The target is a Cro/C1-type helix-turn-helix domain protein.

Target sequence: MTGIEAIKQNMTLAELSRRLGITRGAVAQWKAKIPAERVLQIEKVTGIDRSILRPDLFSEEGHSA

Starting nanobody, numbered sequentially along the chain: QVQLVESGGGLVQAGGSLTLSCVASGRTEFVLTMGWFRQAPGKEREFVAAIRLRDGSTNYADSVKGRFTISRDDAKNTVYLQMNSLKPEETAVYYCAAAFTYSLGSSDAPGIYWGQGTQVTVSS

Backbone model:
Amino acid sequence: MTGIEAIKQNMTLAELSRRLGITRGAVAQWKAKIPAERVLQIEKVTGIDRSILRPDLFSEEGHSA
Amino acid sequence: QVQLVESGGGLVQAGGSLTLSCVASGRTEFVLTMGWFRQAPGKEREFVAAIRLRDGSTNYADSVKGRFTISRDDAKNTVYLQMNSLKPEETAVYYCAAAFTYSLGSSDAPGIYWGQGTQVTVSS
Repeated sequence: MTGIEAIKQNMTLAELSRRLGITRGAVAQWKAKIPAERVLQIEKVTGIDRSILRPDLFSEEGHSA
Repeated sequence: QVQLVESGGGLVQAGGSLTLSCVASGRTEFVLTMGWFRQAPGKEREFVAAIRLRDGSTNYADSVKGRFTISRDDAKNTVYLQMNSLKPEETAVYYCAAAFTYSLGSSDAPGIYWGQGTQVTVSS
């Protein structure tokens, strides 16, 4: 279960690439692992929490409703 | 991938109460927050209440604080909206919403799953 799988529940990777302003090929290069430097931008454009996108980098603690 | 089904809507006299239910099914493992929005004819869909599924913390629109209560049943993938002291201006279609983030406050935010809506009509 990966952050890419969560994104694909909400939108296509083509749509993600459009929202990020990068090529489809650049997104495809990530394979199963979102680059750390893009996690916060992706959270903003997808509505998916950073702890889902990269659970190895972000914990669920400290979030508020 | 996430399906939401509302129930419990109907006709009620002003000052009355209703309980809405929303059952989530499908791939719910990414859902962090569920909540309720409502839309009156000719108006934008507006936030009513939200609950975080992990810790049960809640957030309410100012217009419903003290009268509405959101709750959950972890065993049934279900959230409820208890609506008390209902007013005629609360006549609307009420929509269940689910999100893969901790915050659920704007209907325009990306990544929201919506139910079909349930009509609540409050007569004077």

Every effect on binding described here, like every structure, comes from a prediction model and not from a laboratory experiment.

The first variant, S57W + Y102R, changed one residue in CDR2 and one in CDR3 of the nanobody. Ser57 had no steady contact with the target, while Tyr102 lay against target residues Asp49, Glu60 and His63. The predicted effect was negative, and the starting design stayed the reference. The model did not settle on a placement for either new side chain, so no replacement contacts can be described. Arginine might have been expected to suit the acidic Asp49 and Glu60, but its charge may not make up for the lost aromatic ring. Because Trp57 arrived at the same time, the blame cannot be assigned.

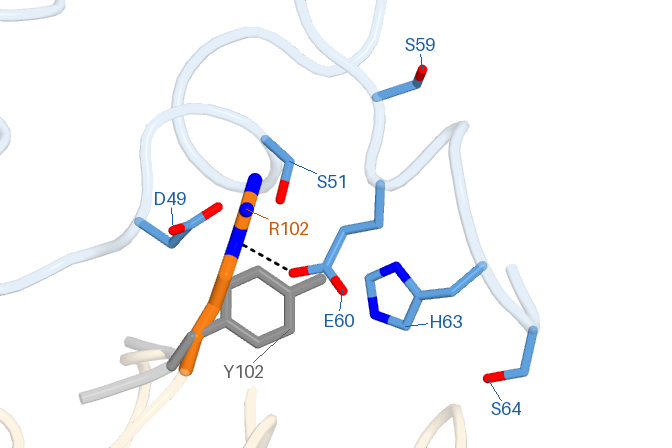
Close-up of Y102R, with the old side chain in gray, the new one in orange and target residues including Asp49, Glu60 and His63 in blue. Here and below, any dashes link polar atoms that lie close in one sampled model; the text counts only contacts that most of the models share.

F30L + F100L shortened two aromatic side chains. Phe30, in CDR1, rested on target residues Met1, Glu5, Ala6, Gln9 and Ile52. Phe100, in CDR3, covered Gln9, Asn10 and Ile48, and its backbone hydrogen-bonded to the backbone of Asp49. Predicted binding was reduced, so the reference did not change. Neither leucine was placed with confidence. Leucine is hydrophobic too, but it is smaller and lacks the flat ring, which probably left this mostly nonpolar patch less well covered.

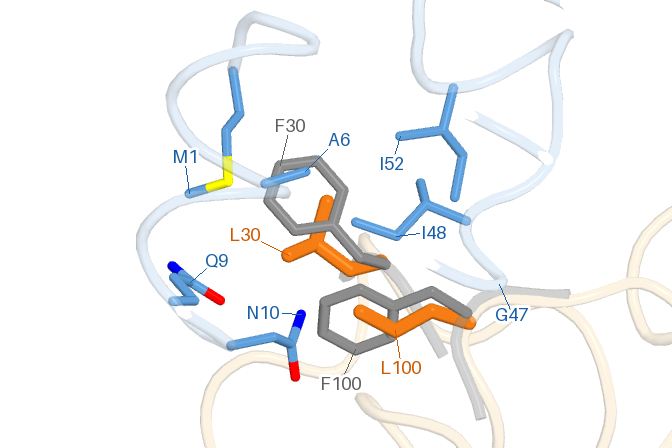
Close-up of F30L and F100L, with target residues including Met1, Ala6, Gln9, Ile48 and Ile52.

L32F + P110R enlarged two side chains. Leu32 in CDR1 touched target Asp49 and Ile52, and Pro110 in CDR3 sat against Val45 and Thr46. The pair was disfavored by the calculation and was not kept. With no dependable pose, the new contacts are unknown. A bulky ring at 32, a long charged chain at 110, or both may fit poorly where compact nonpolar groups had been.

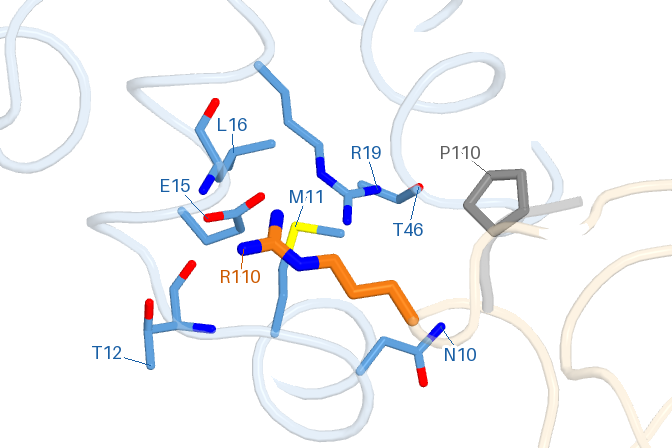
Close-up of P110R, laid onto the earlier design's pose, with target residues including Asn10, Thr12, Glu15 and Thr46.

F30Y + D55S made a light change in CDR1 and removed a negative charge from CDR2. Phe30 had the contacts already described, and Asp55 had no steady contact with the target. Predicted affinity was essentially unchanged, and the reference stayed as it was. Tyr30 still lay against target Met1, Ala6, Gln9 and Ile52, losing only Glu5, and Ser55 made no steady contact. Tyrosine keeps the aromatic ring, which likely explains why so little was lost.

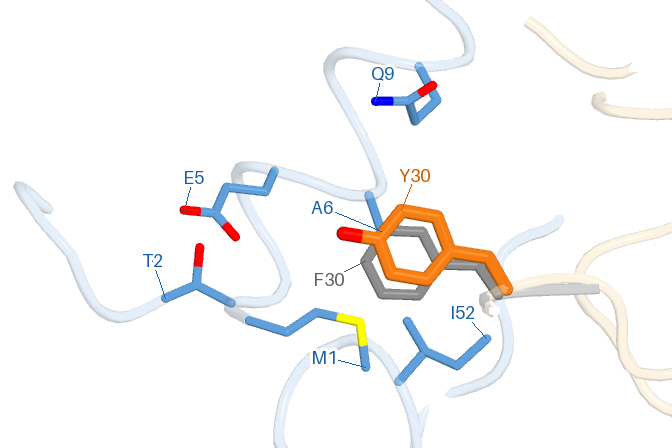
Close-up of F30Y, with target residues Met1, Thr2, Glu5, Ala6, Gln9 and Ile52.

Y102R + Y113R replaced two CDR3 tyrosines with arginine. Tyr102 contacted target Asp49, Glu60 and His63, whereas the side chain of Tyr113 hydrogen-bonded to the backbone of Gln9 and also formed a hydrogen bond with Asn10. The calculation again disfavored the change, which was dropped. Neither arginine had a reliable position. Arginine can form hydrogen bonds, but it is longer, charged and without an aromatic ring, so it is probably a poor stand-in for tyrosine here. The two effects cannot be separated.

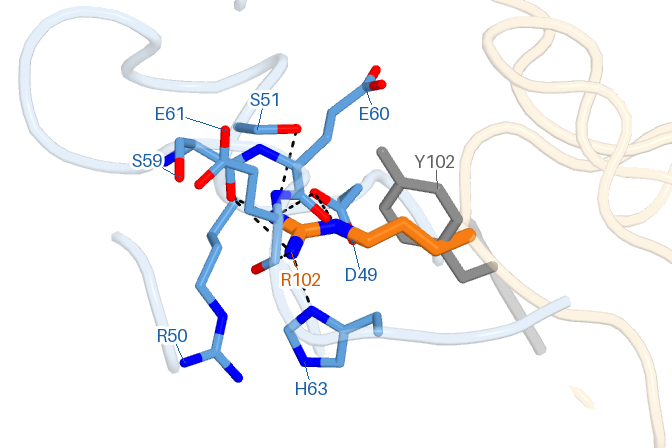
Close-up of Y102R, with target residues including Asp49, Glu60, Glu61 and His63.

F30V + T101N returned to Phe30 and added a CDR3 substitution at Thr101, which made only slight contact with target Gly47 and Asp49. The predicted effect was negative, and the reference held. No trustworthy pose was available for the new residues. Valine is much smaller than phenylalanine and has no ring, so it probably covers less of the surface formed by Met1, Ala6 and Ile52, though a contribution from Asn101 cannot be excluded.

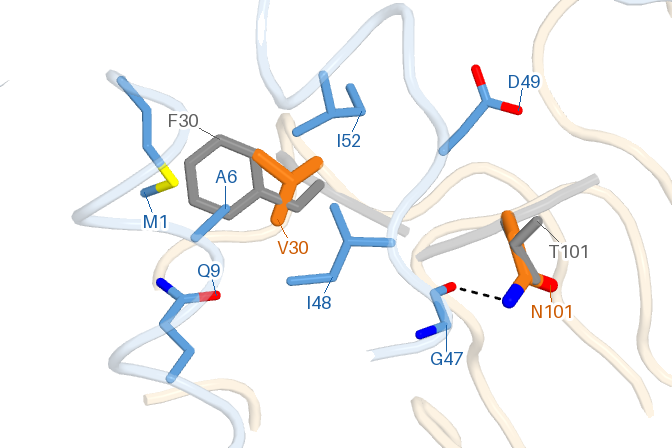
Close-up of F30V and T101N, with target residues including Met1, Ala6, Gln9, Asp49 and Ile52.

R54S + D55S placed two neighboring serines in CDR2. Arg54 lay along target Glu60 and formed a salt bridge with it, while Asp55 had no steady contact. Predicted binding was improved, and this variant became the reference. Ser54 kept only a glancing contact with Glu60, and Ser55 made none that was steady. The contacts do not explain the gain, since a salt bridge was lost and nothing visible replaced it. They suggest only that this charge pair was not essential to the prediction.

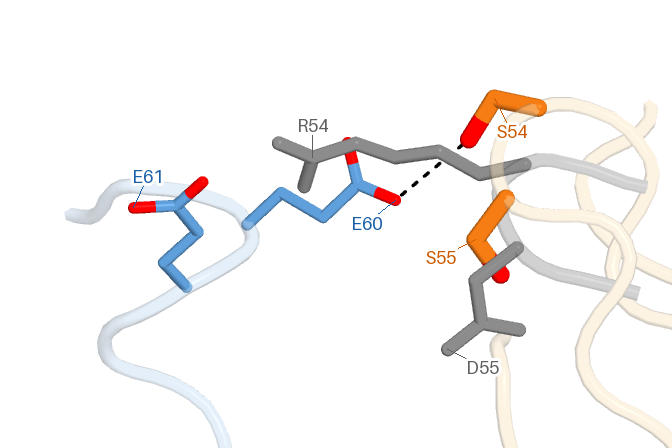
Close-up of R54S and D55S, with target residues Glu60 and Glu61.

L32S + F100Y + P110S, built on that new reference, altered three contact residues. Leu32 touched target Asp49 and Ile52; Phe100 covered Gln9, Asn10 and Ile48 and held its backbone link to Asp49; Pro110 sat against Val45 and Thr46. Predicted affinity decreased sharply, and the reference was retained. The new side chains could not be placed with confidence. Serine is small and polar, so losing nonpolar bulk at 32 and 110 is a plausible cause, but the share due to Tyr100 is unknown.

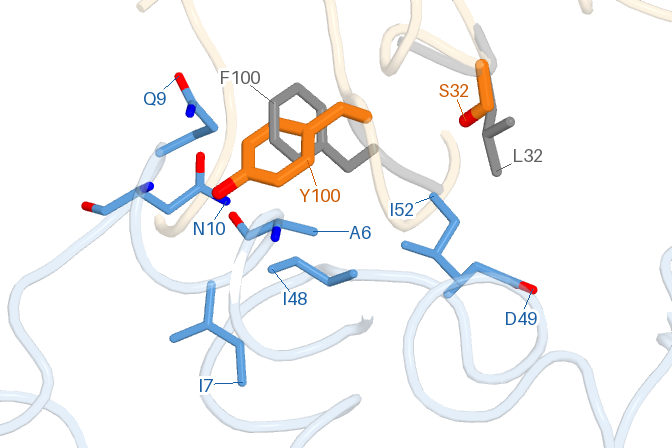
Close-up of L32S and F100Y, laid onto the earlier design's pose, with target residues including Gln9, Ile48, Asp49 and Ile52.

F30I + Y113S joined a CDR1 change to one in CDR3. Phe30 rested on target Met1, Glu5, Ala6, Gln9 and Ile52, and Tyr113 supplied the hydrogen bonds to the Gln9 backbone and to Asn10. The pair was strongly disfavored by the calculation and went no further. Its pose was too uncertain to show what the new residues touched. Isoleucine lacks the ring of phenylalanine, and serine is far shorter than tyrosine, so both contact areas may have been weakened.

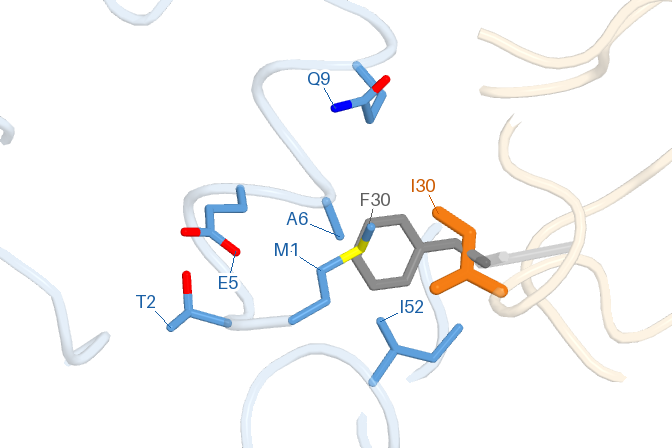
Close-up of F30I, with target residues Met1, Thr2, Glu5, Ala6, Gln9 and Ile52.

T101K + S107A changed two more CDR3 residues. In the current reference Thr101 lay against target Asp49, and Ser107 had no steady contact. The predicted effect was positive, and the variant became the new reference. Lys101 reached both Gly47 and Asp49, while Ala107 remained without steady contact. Elsewhere, the backbone of binder Gln1 gained a hydrogen bond to target Gln9, but Phe30 lost its contact with Ile52 and Pro110 lost Thr46. With gains and losses this mixed, the contacts give no clear reason for the improvement.

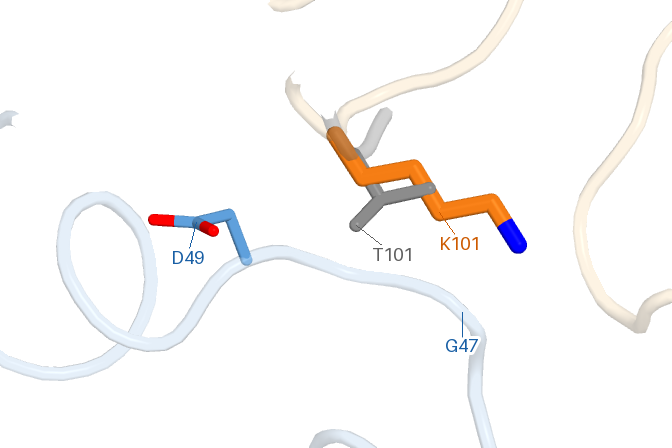
Close-up of T101K, with target residues Gly47 and Asp49.

A99R + K101S + G105T made three substitutions in CDR3. Ala99 and Gly105 had no steady contact, and Lys101 lay against target Gly47 and Asp49. Predicted binding was improved once more, and the reference moved to this variant. Arg99 brushed Gly47, Ser101 made only slight contact with Gly47 and Asp49, and Thr105 made none that was steady. Phe30 regained Ile52, and Pro110 regained Thr46 and added Gly47. This recovered packing may have helped more than the new side chains' own weak contacts, and it shows that Lys101 was not required.

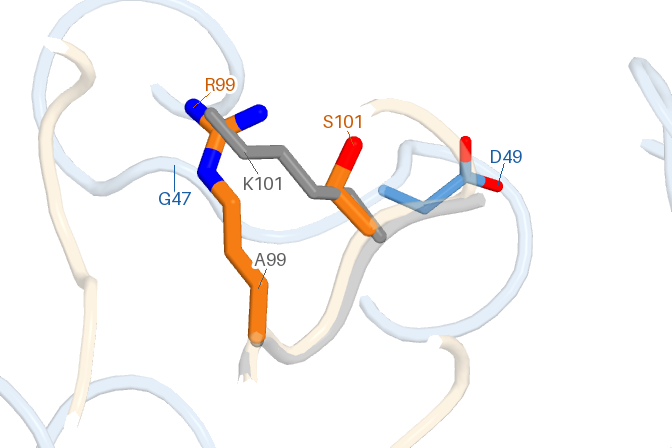
Close-up of A99R and K101S, with target residues Gly47 and Asp49.

R99V + F100I changed adjacent CDR3 residues. Arg99 only grazed target Gly47, while Phe100 covered Ala6, Gln9, Asn10 and Ile48 and kept its backbone hydrogen bond with Asp49. Predicted affinity fell by a large margin, leaving the reference in place. The model gave no firm position for either new residue. Isoleucine is nonpolar but has no aromatic ring, so it may cover this surface less completely, although Val99 could also have contributed.

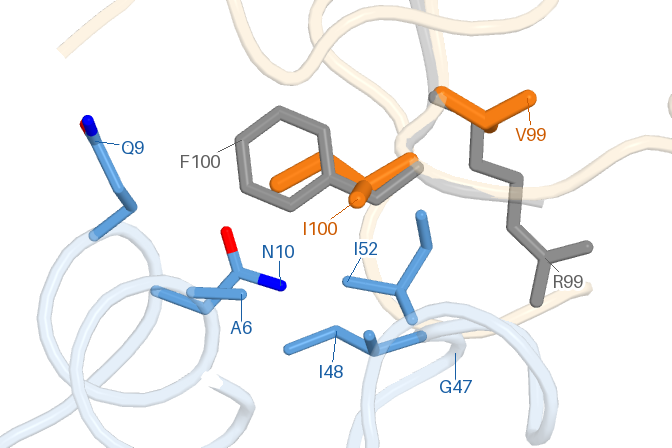
Close-up of R99V and F100I, with target residues including Ala6, Gln9, Asn10, Gly47 and Ile48.

S101Y + G111N + Y113L altered three CDR3 positions. Ser101 made slight contact with target Gly47 and Asp49, Gly111 did the same with Asn10 and Thr46, and Tyr113 both hydrogen-bonded with Gln9 and Asn10 and lay against Asn10. The predicted effect was negative and large, so the substitutions were discarded. No reliable contacts could be assigned to them. Leucine's side chain cannot form hydrogen bonds, which is one likely cost, but the bulkier residues at 101 and 111 may also have done harm.

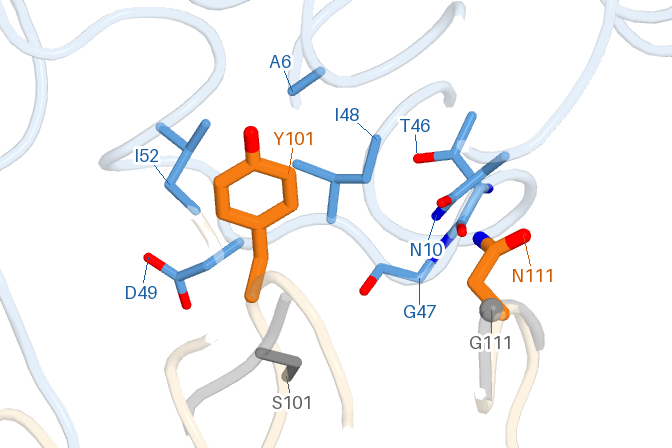
Close-up of S101Y and G111N, laid onto the earlier design's pose, with target residues including Asn10, Thr46, Gly47 and Asp49.

F30Y + R99A tested tyrosine at position 30 in the newer background and returned position 99 to alanine. Phe30 now rested on target Thr2, Glu5, Ala6, Gln9 and Ile52, and Arg99 brushed Gly47. Predicted binding was reduced, and the reference was unchanged. Tyr30 contacted Met1, Glu5, Ala6 and Gln9 but no longer Thr2 or Ile52, and Ala99 had no steady contact. Pro110 exchanged Gly47 for Val45, and binder Arg27 lost its salt bridge with target Glu5. Losing that charge pair and the nonpolar contact with Ile52 may account for the decline, but either substitution could be responsible.

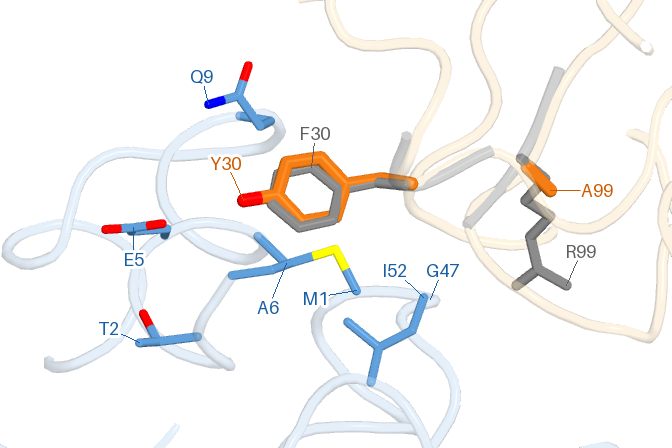
Close-up of F30Y and R99A, with target residues including Met1, Glu5, Gln9, Gly47 and Ile52.

F30Y + S54R + R99A repeated that pair and restored arginine in CDR2. Phe30 and Arg99 had the contacts just described, and Ser54 had no steady contact. This combination was also disfavored by the calculation, so the reference stayed. Arg54 again lay against target Glu60 and formed a salt bridge with it. Tyr30, Ala99, Pro110 and Arg27 showed the same shifts as in the preceding variant. Recovering the charge pair with Glu60 was evidently not enough to offset the predicted cost of the other changes.

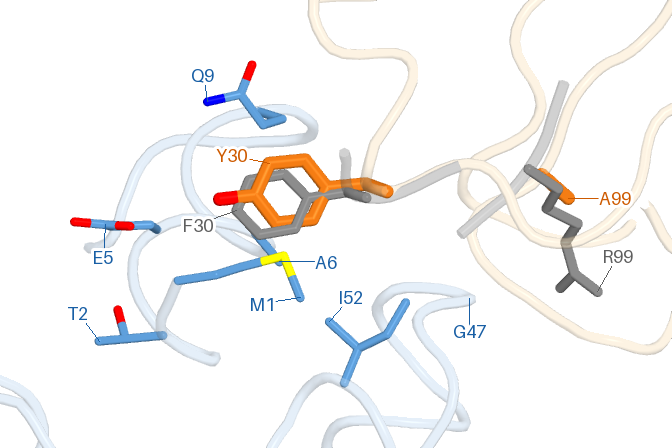
Close-up of F30Y and R99A, with target residues including Met1, Glu5, Gln9, Gly47 and Ile52.

Y102K + Y113T replaced two CDR3 tyrosines. Tyr102 touched target Asp49, Glu60, Glu61 and His63, while Tyr113 supplied its hydrogen bonds to the Gln9 backbone and Asn10 and lay against Asn10. Predicted affinity decreased, and the pair was not adopted. Lys102 contacted Asp49, Glu60 and Ser64, but not Glu61 or His63. Thr113 kept only a slight contact with Asn10, and Phe100 lost its own contact there. The smaller threonine's loss of both hydrogen bonds is a likely part of the cost, alongside the loss of the ring at 102.

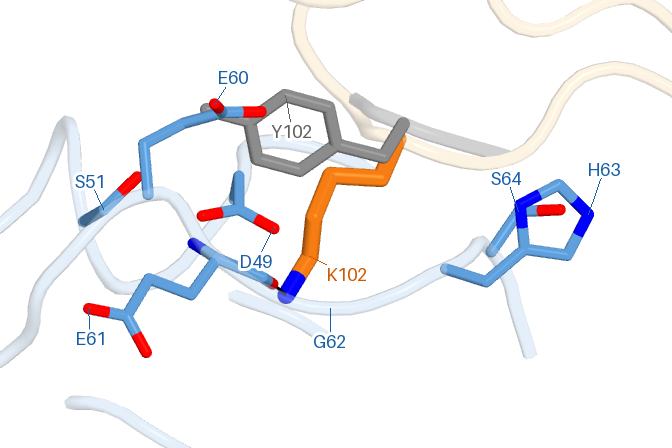
Close-up of Y102K, with target residues including Asp49, Glu60, Glu61, His63 and Ser64.

The best design overall was therefore the reference set by A99R + K101S + G105T, which also carries R54S, D55S and S107A. Its predicted improvement over the starting nanobody was large.

Final sequence: QVQLVESGGGLVQAGGSLTLSCVASGRTEFVLTMGWFRQAPGKEREFVAAIRLSSGSTNYADSVKGRFTISRDDAKNTVYLQMNSLKPEETAVYYCAARFSYSLTSADAPGIYWGQGTQVTVSS

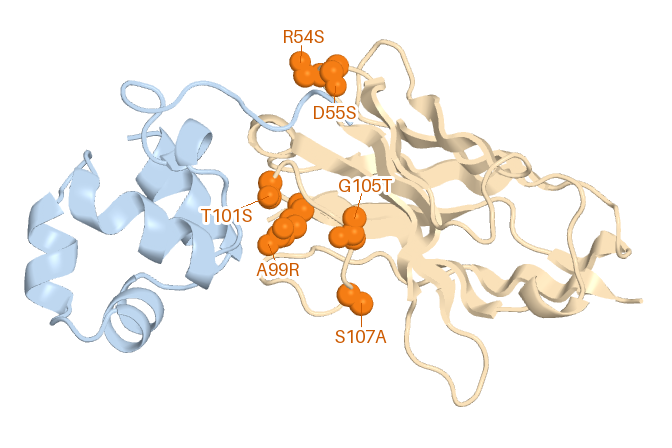
The whole final complex, with the target in pale blue, the binder in pale orange and the side chains that differ from the start as orange spheres.

For this target, the predictions favor a mainly nonpolar and aromatic contact surface supported by a few hydrogen bonds. At position 30, phenylalanine is the safest choice: tyrosine was neutral in one background and part of weaker combinations in another, and every variant with leucine, valine or isoleucine scored as a weaker predicted binder. Phenylalanine is also favored at 100, beside target Ala6, Gln9, Asn10 and Ile48. Leu32 and Pro110 appear to suit their compact nonpolar contacts, though their replacements were never tested alone. Tyrosine is favored at 102, where arginine and lysine did not succeed despite the nearby acidic residues, and at 113, where its side chain hydrogen-bonds with Gln9 and Asn10; changes at both sites always came with others. The predictions tolerate serine at 54, 55 and 101, so a charge facing Glu60 or Asp49 does not seem necessary. They advise against trading the central aromatic residues for smaller aliphatic ones, or adding charge at 102, 110 or 113 simply because acidic residues lie nearby.